Substitutions in an antibody Fv directed at a putative Zn ribbon protein

The target is a putative nucleic acid-binding Zn ribbon protein from Desulfobacterales, possibly a single domain of it. The site is a mostly helical surface that mixes hydrophobic, polar and charged side chains.

Target sequence: MSRPRYRNEQFSHISDVLSALVGQLRRESHSDLSRIQQIWQSILDPVLAENSRPAALKNDVLLVHVASSTVTQQMRFLTPGVIEQINRVMGEGRIRRIHYKIGTVSSSADS

Starting Fv: VH: EVQLQQSGTVLARPGASVKMSCEASGYTSTQYYMHWLKKRPGQGLEWIGTIFLADGSASYNQRFKGKAKLTAVTSTSTAYMELSSLTNEDSAVYYCTRRSAFQTLENRSVYWGQGTTLTVSS VL: DIQMTQTTSSLSASLGDRVTISCRASQDINKLLTWYQQKPDGTVKLLIYYASNLQSGVPSRFSGSGSGTDYSLTISNLEQEDVANYFCQQYKKLPLTFGGGTKLEIK

All structures and effects described here are predicted, and none rests on measurement. The prefixes H: and L: mark the binder's heavy and light chains, unprefixed residues belong to the target, and numbering is sequential along each chain.

In the starting model, H:Tyr33 lies against Asp45, Val47 and Leu48, CDR-H3 reaches from Ser42 to Arg88, and CDR-L3 covers Pro46, Val47 and Glu50. Each candidate is made from the best design so far, called the parent.

1. The Fv with H:D55N and H:F102H is predicted to be a weaker hit than the parent. In CDR-H3, H:Phe102 rests on Ile43, Gly81, Val82 and Gln85, whereas histidine only grazes Leu78 and is probably too polar for this patch. In CDR-H2, asparagine loses the aspartate's hydrogen bond to Gln74. The backbone bond from L:Leu94 to Glu50 also disappears.

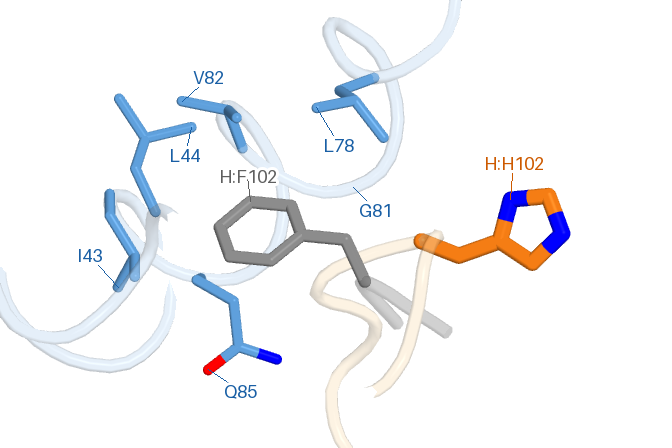
H:F102H near Ile43, Leu78, Val82 and Gln85, with the old side chain gray, the new one orange and target residues blue. Dashes in these pictures mark polar contacts in a single prediction; the text goes by what most predictions agree on, which may be fewer bonds.

2. Engineered into the parent, H:R99I and L:L32I preserve predicted binding. The H:Arg99 salt bridge to Asp45 is lost, while isoleucine in CDR-L1 meets Gln41 as leucine does. New contacts, from L:Tyr50 to Ser42 and from the L:Lys92 backbone to Gln41, may compensate. Neither substitution is carried forward.

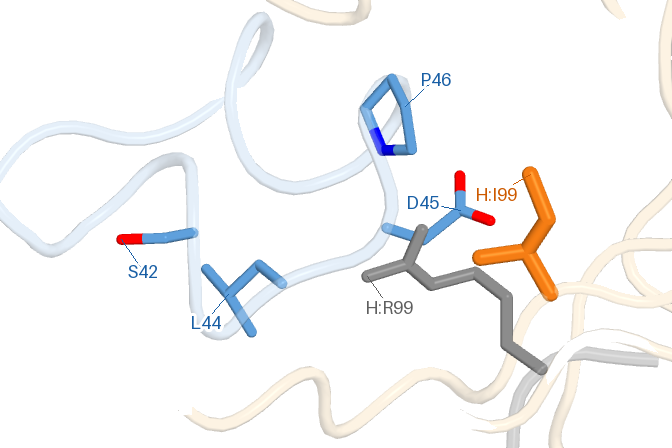
H:R99I beside Ser42, Leu44, Asp45 and Pro46.

3. The H:Y33K, L:L94W variant is expected to bind far more weakly than the parent. It cannot be placed reliably on the target, so its contacts are unknown. In the parent both positions touch Val47, and H:Tyr33 also hydrogen-bonds to Gln74. Lysine may be a poor substitute for that ring, tryptophan may be too large, or both.

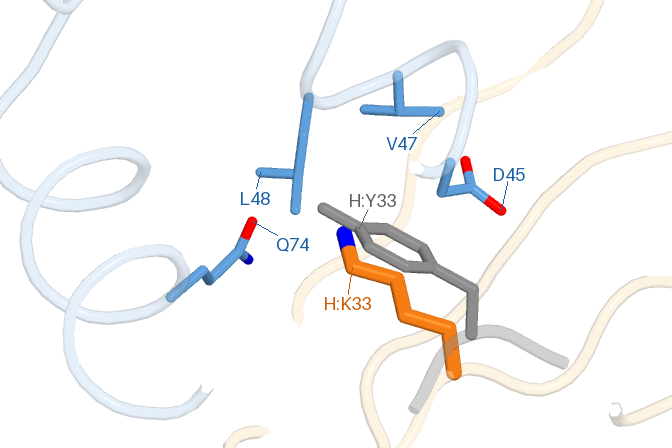
H:Y33K, overlaid on the parent's pose, with Asp45, Val47, Leu48 and Gln74.

4. With H:F52I and H:L105G, the binder is a weaker predicted hit than the parent. Isoleucine maintains packing on Gln74, but glycine loses the leucine's backbone hydrogen bond to Gln85, perhaps by making CDR-H3 more flexible. The pose shifts: H:Gln103 gains contacts with Leu44 and Asp45, while hydrogen bonds to Gln74 and the salt bridge to Arg88 break.

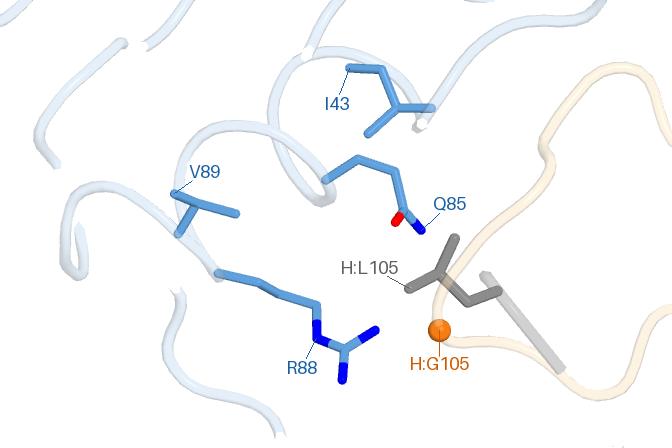
H:L105G with Ile43, Gln85, Arg88 and Val89.

5. Introduced into the parent, H:E106D and L:N53T tighten modelled binding. The shorter aspartate keeps the salt bridge to Arg88. In CDR-L2, threonine settles against Val17, where asparagine has no steady target contact, and H:Leu105 now reaches Leu18. The added nonpolar contact plausibly helps, although neither substitution is tested alone. This candidate becomes the parent.

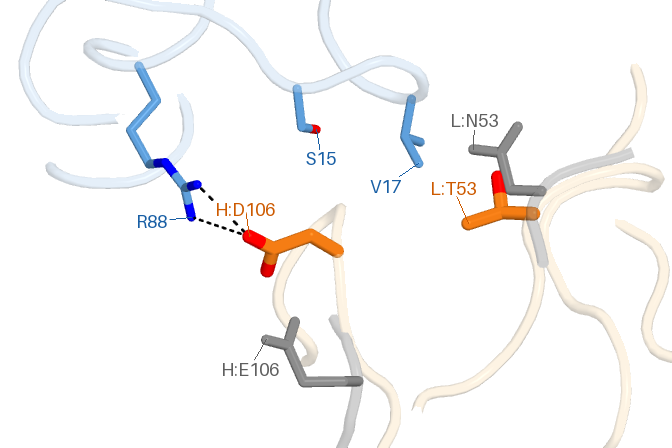
H:E106D and L:N53T with Ser15, Val17 and Arg88, the earlier binder overlaid on the new pose.

6. The H:T50S, H:D55V variant and the parent are predicted to bind about equally. Threonine and serine both only brush Val47 here. Valine exchanges the aspartate's hydrogen bond to Gln74 for packing on Gln73 and Phe77. Elsewhere, gains at Ile43 and Leu78 may offset losses at Gln85 and Val17. The parent is retained.

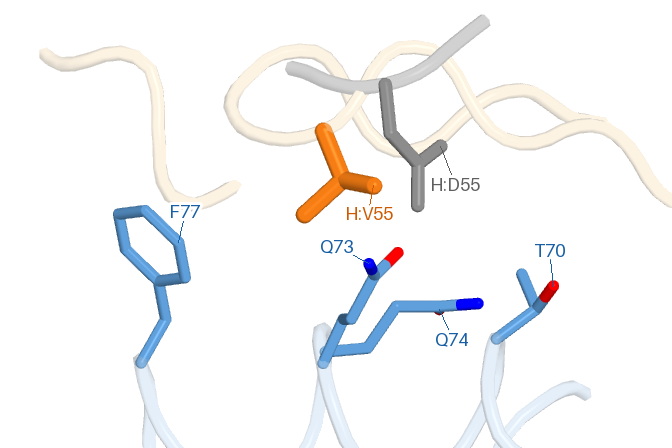
H:D55V among Thr70, Gln73, Gln74 and Phe77.

7. The Fv carrying H:F102V and H:T104P is computed to be a stronger hit than the parent. Valine keeps Leu78, Gly81 and Val82 but releases Ile43 and Gln85, and proline largely gives up the threonine's contact with Gln85. Meanwhile H:Gln31 gains Leu78, H:Gln103 gains Ile43 and H:Asp106 gains Ile14. A smaller hydrophobe and a stiffer backbone may together seat the loop better. Both substitutions are carried forward.

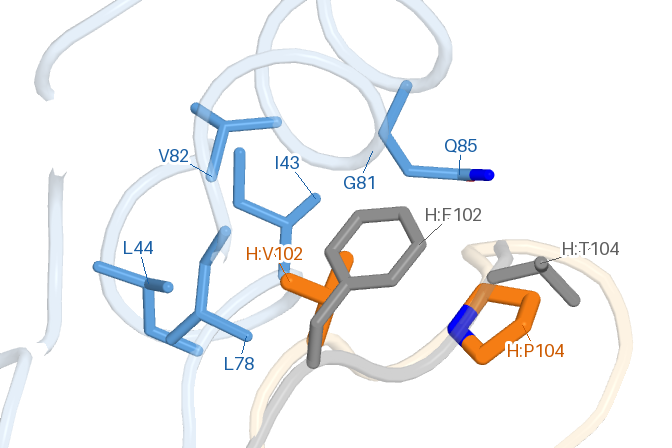
H:F102V and H:T104P with Ile43, Leu78, Gly81, Val82 and Gln85.

8. Built into the parent, H:F52V and L:T53Y loosen predicted binding. Tyrosine lies against Val17 as threonine does, but valine scarcely reaches Gln74, on which H:Phe52 rests. Removal of the CDR-H2 ring is the more visible explanation, although the bulkier tyrosine may contribute.

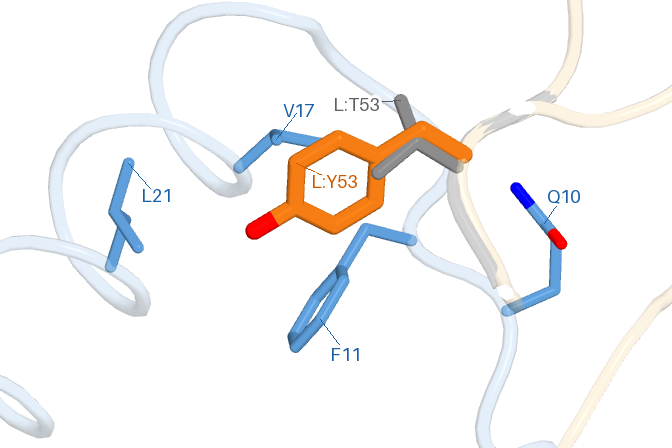
L:T53Y with Gln10, Phe11, Val17 and Leu21, the earlier binder overlaid on the new pose.

9. Compared with the parent, the H:T50I, H:P104V variant is expected to bind far more weakly. Isoleucine retains the contact with Val47, and valine, like proline, only skims the target. Packing is lost elsewhere, between H:Gln31 and Leu78, H:Gln103 and Ile43, and H:Leu105 and Leu18. Proline may therefore support the loop's shape, though crowding by isoleucine cannot be excluded.

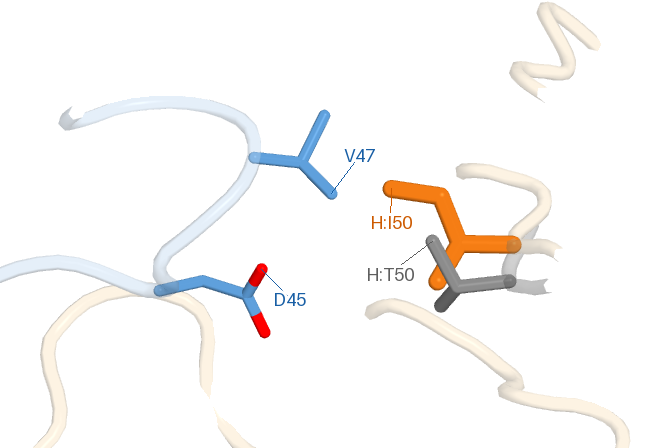
H:T50I beside Asp45 and Val47.

10. The binder with H:T50M and H:F52S is a weaker hit than the parent in the model. Methionine keeps the Val47 contact and H:Trp47 joins it, but H:Tyr33 loses its own, suggesting that the longer side chain rearranges this area. Serine preserves little of the phenylalanine's contact with Gln74.

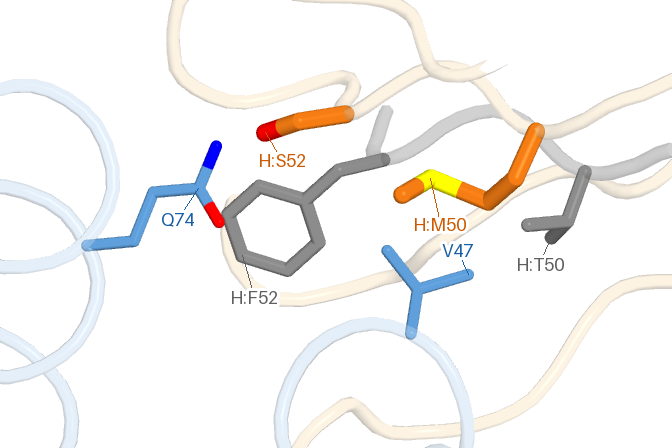
H:F52S and H:T50M with Val47 and Gln74.

11. Placed in the parent, H:F52G and H:L105E greatly loosen predicted binding. No dependable bound structure emerges. In the parent, H:Leu105 sits against Leu18, Leu21 and Ile43, where a carboxylate would probably be costly to bury, and glycine removes the ring that meets Gln74.

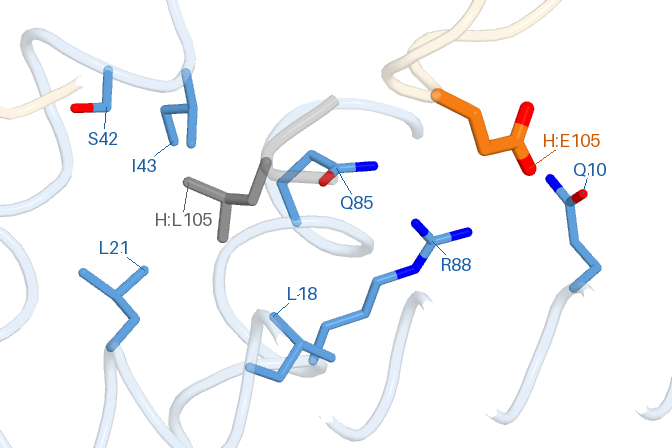
H:L105E, overlaid on the parent's pose, with Leu18, Leu21, Ile43 and Gln85.

12. The L:L94F, L:L96F variant is computed to bind far more weakly than the parent. The CDR-L3 phenylalanines retain the leucines' contacts with Pro46, Val47 and Glu50, and L:Phe94 additionally touches Pro46. Only the backbone hydrogen bond from L:Lys92 to Gln41 is lost, so the contacts do not explain so large an effect.

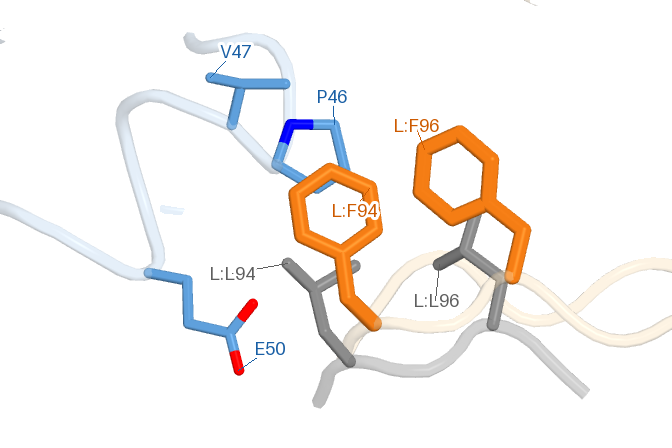
L:L94F and L:L96F with Pro46, Val47 and Glu50.

13. With H:D106G and L:K92F, the Fv is predicted to be a weaker hit than the parent. Glycine forfeits the salt bridge to Arg88, the packing on Val17 and most of the contact with Ile14. Phenylalanine keeps the lysine's backbone bond to Gln41, making the missing aspartate the likelier cause.

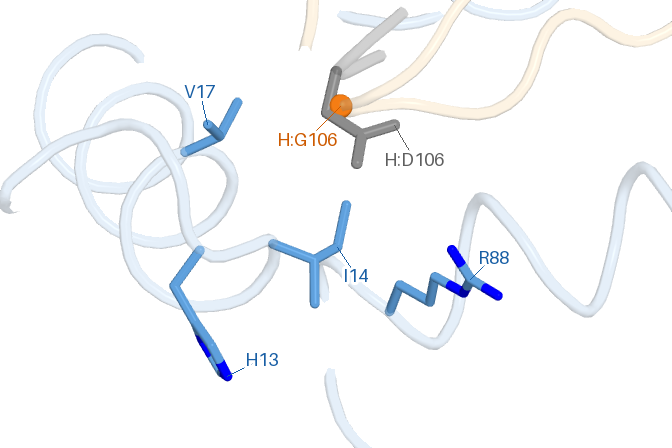
H:D106G with His13, Ile14, Val17 and Arg88.

14. Engineered into the parent, H:Q31D and H:L105E loosen modelled binding. Aspartate in CDR-H1 retains only a trace of the glutamine's contact with Leu78. Glutamate loses the leucine's packing on Leu18, Leu21 and Ile43 and its backbone bond to Gln85. As in candidate 11, charge appears ill suited to this hydrophobic group.

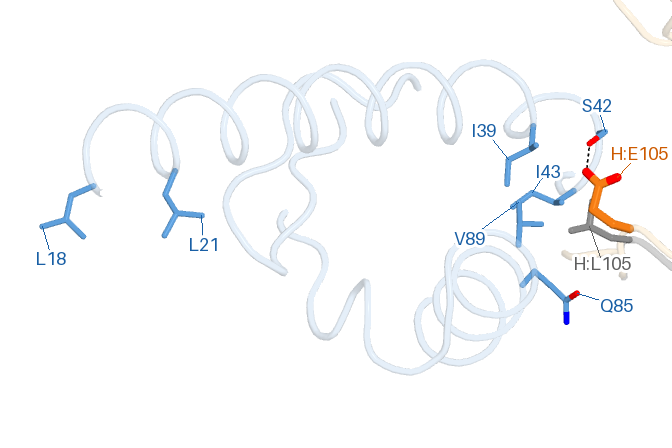
H:L105E among Leu18, Leu21, Ile39, Ile43, Gln85 and Val89.

15. Against the parent, the H:V102S, L:L54T variant is expected to bind more weakly. Serine makes only glancing contact where valine fits against Leu78, Gly81 and Val82. Threonine gains a backbone hydrogen bond to His13, which leucine merely brushes, but this apparently does not repay the lost nonpolar packing.

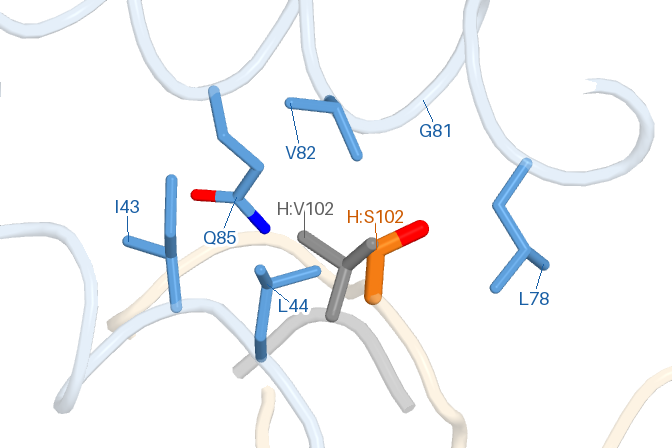
H:V102S with Ile43, Leu44, Leu78, Gly81 and Val82.

16. The Fv with H:R99S and L:L32Y is a far weaker predicted hit than the parent. Its placement is too uncertain to assign contacts. In this parent H:Arg99 hardly engages Asp45, and L:Leu32 rests on Gln41. Since candidate 2 tolerates isoleucine at both positions, the small serine or bulky tyrosine seems a likelier cause than loss of charge.

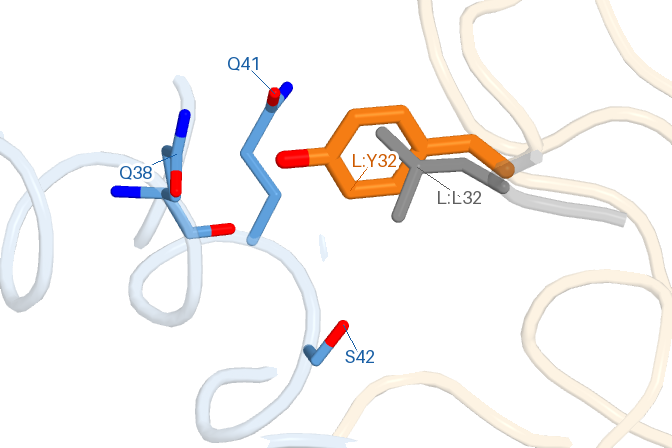
L:L32Y, overlaid on the parent's pose, with Gln38, Gln41 and Ser42.

17. Introduced into the parent, H:L53P and H:Q103I tighten predicted binding. Isoleucine keeps the glutamine's main-chain hydrogen bond and packing with Ile43 and extends to Leu44, a plausible gain for a nonpolar side chain. Neither H:Leu53 nor its proline replacement contacts the target steadily, so any effect there is presumably indirect. L:Tyr50 loses contact with Leu21. Both substitutions are kept.

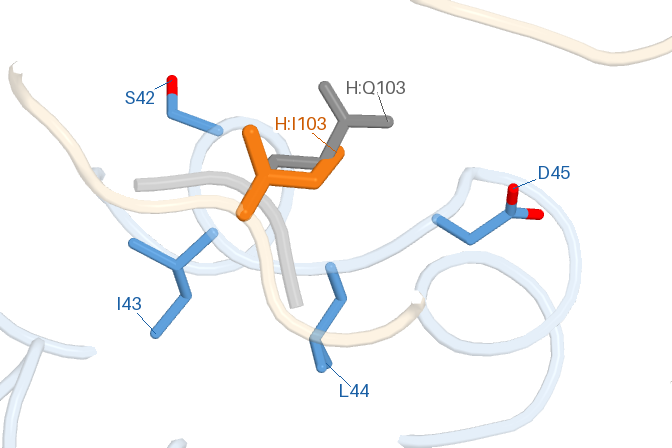
H:Q103I beside Ser42, Ile43, Leu44 and Asp45.

Candidate 17 is the best design overall, with a confidently modelled interface and far better predicted binding than the starting Fv. It carries H:L53P, H:F102V, H:Q103I, H:T104P, H:E106D and L:N53T.

Final Fv: VH: EVQLQQSGTVLARPGASVKMSCEASGYTSTQYYMHWLKKRPGQGLEWIGTIFPADGSASYNQRFKGKAKLTAVTSTSTAYMELSSLTNEDSAVYYCTRRSAVIPLDNRSVYWGQGTTLTVSS VL: DIQMTQTTSSLSASLGDRVTISCRASQDINKLLTWYQQKPDGTVKLLIYYASTLQSGVPSRFSGSGSGTDYSLTISNLEQEDVANYFCQQYKKLPLTFGGGTKLEIK

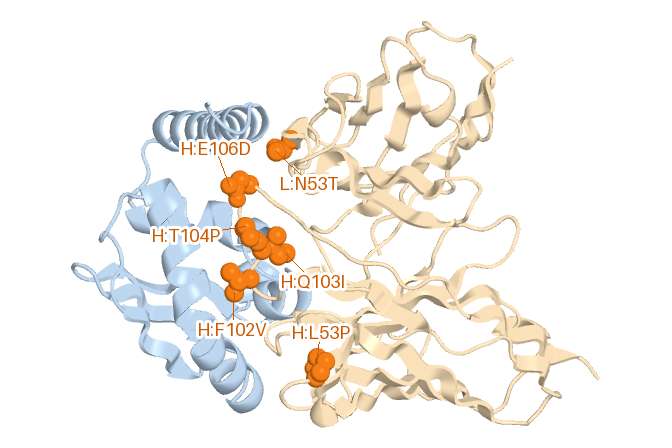
The whole final complex, with the target pale blue, the binder pale orange and side chains that differ from the start as orange spheres.

Because all substitutions are paired, preferences at single positions are inferences. The predictions favor aliphatic side chains in CDR-H3: H:Val102 on Leu78, Gly81 and Val82, H:Ile103 on Ile43 and Leu44, and H:Leu105 on Leu18, Leu21 and Ile43. H:Pro104 probably shapes this loop, backbone hydrogen bonds tie it to Ile43, Asp45 and Gln85, and the acidic H:Asp106 pairs with Arg88.

Around this loop, they favor the aromatic H:Tyr33 and H:Phe52 near Gln74, a small residue such as H:Thr50 beside Val47, and L:Leu94 and L:Leu96 over Pro46, Val47 and Glu50. The charges of H:Asp55 and H:Arg99 appear replaceable by branched hydrophobes. The predictions disfavor polar replacements for H:Val102 or H:Leu105, glycine in place of H:Leu105 or H:Asp106, shrinking H:Phe52, and enlarging H:Thr50. They also disfavor aromatic rings in place of L:Leu32, L:Leu94 or L:Leu96.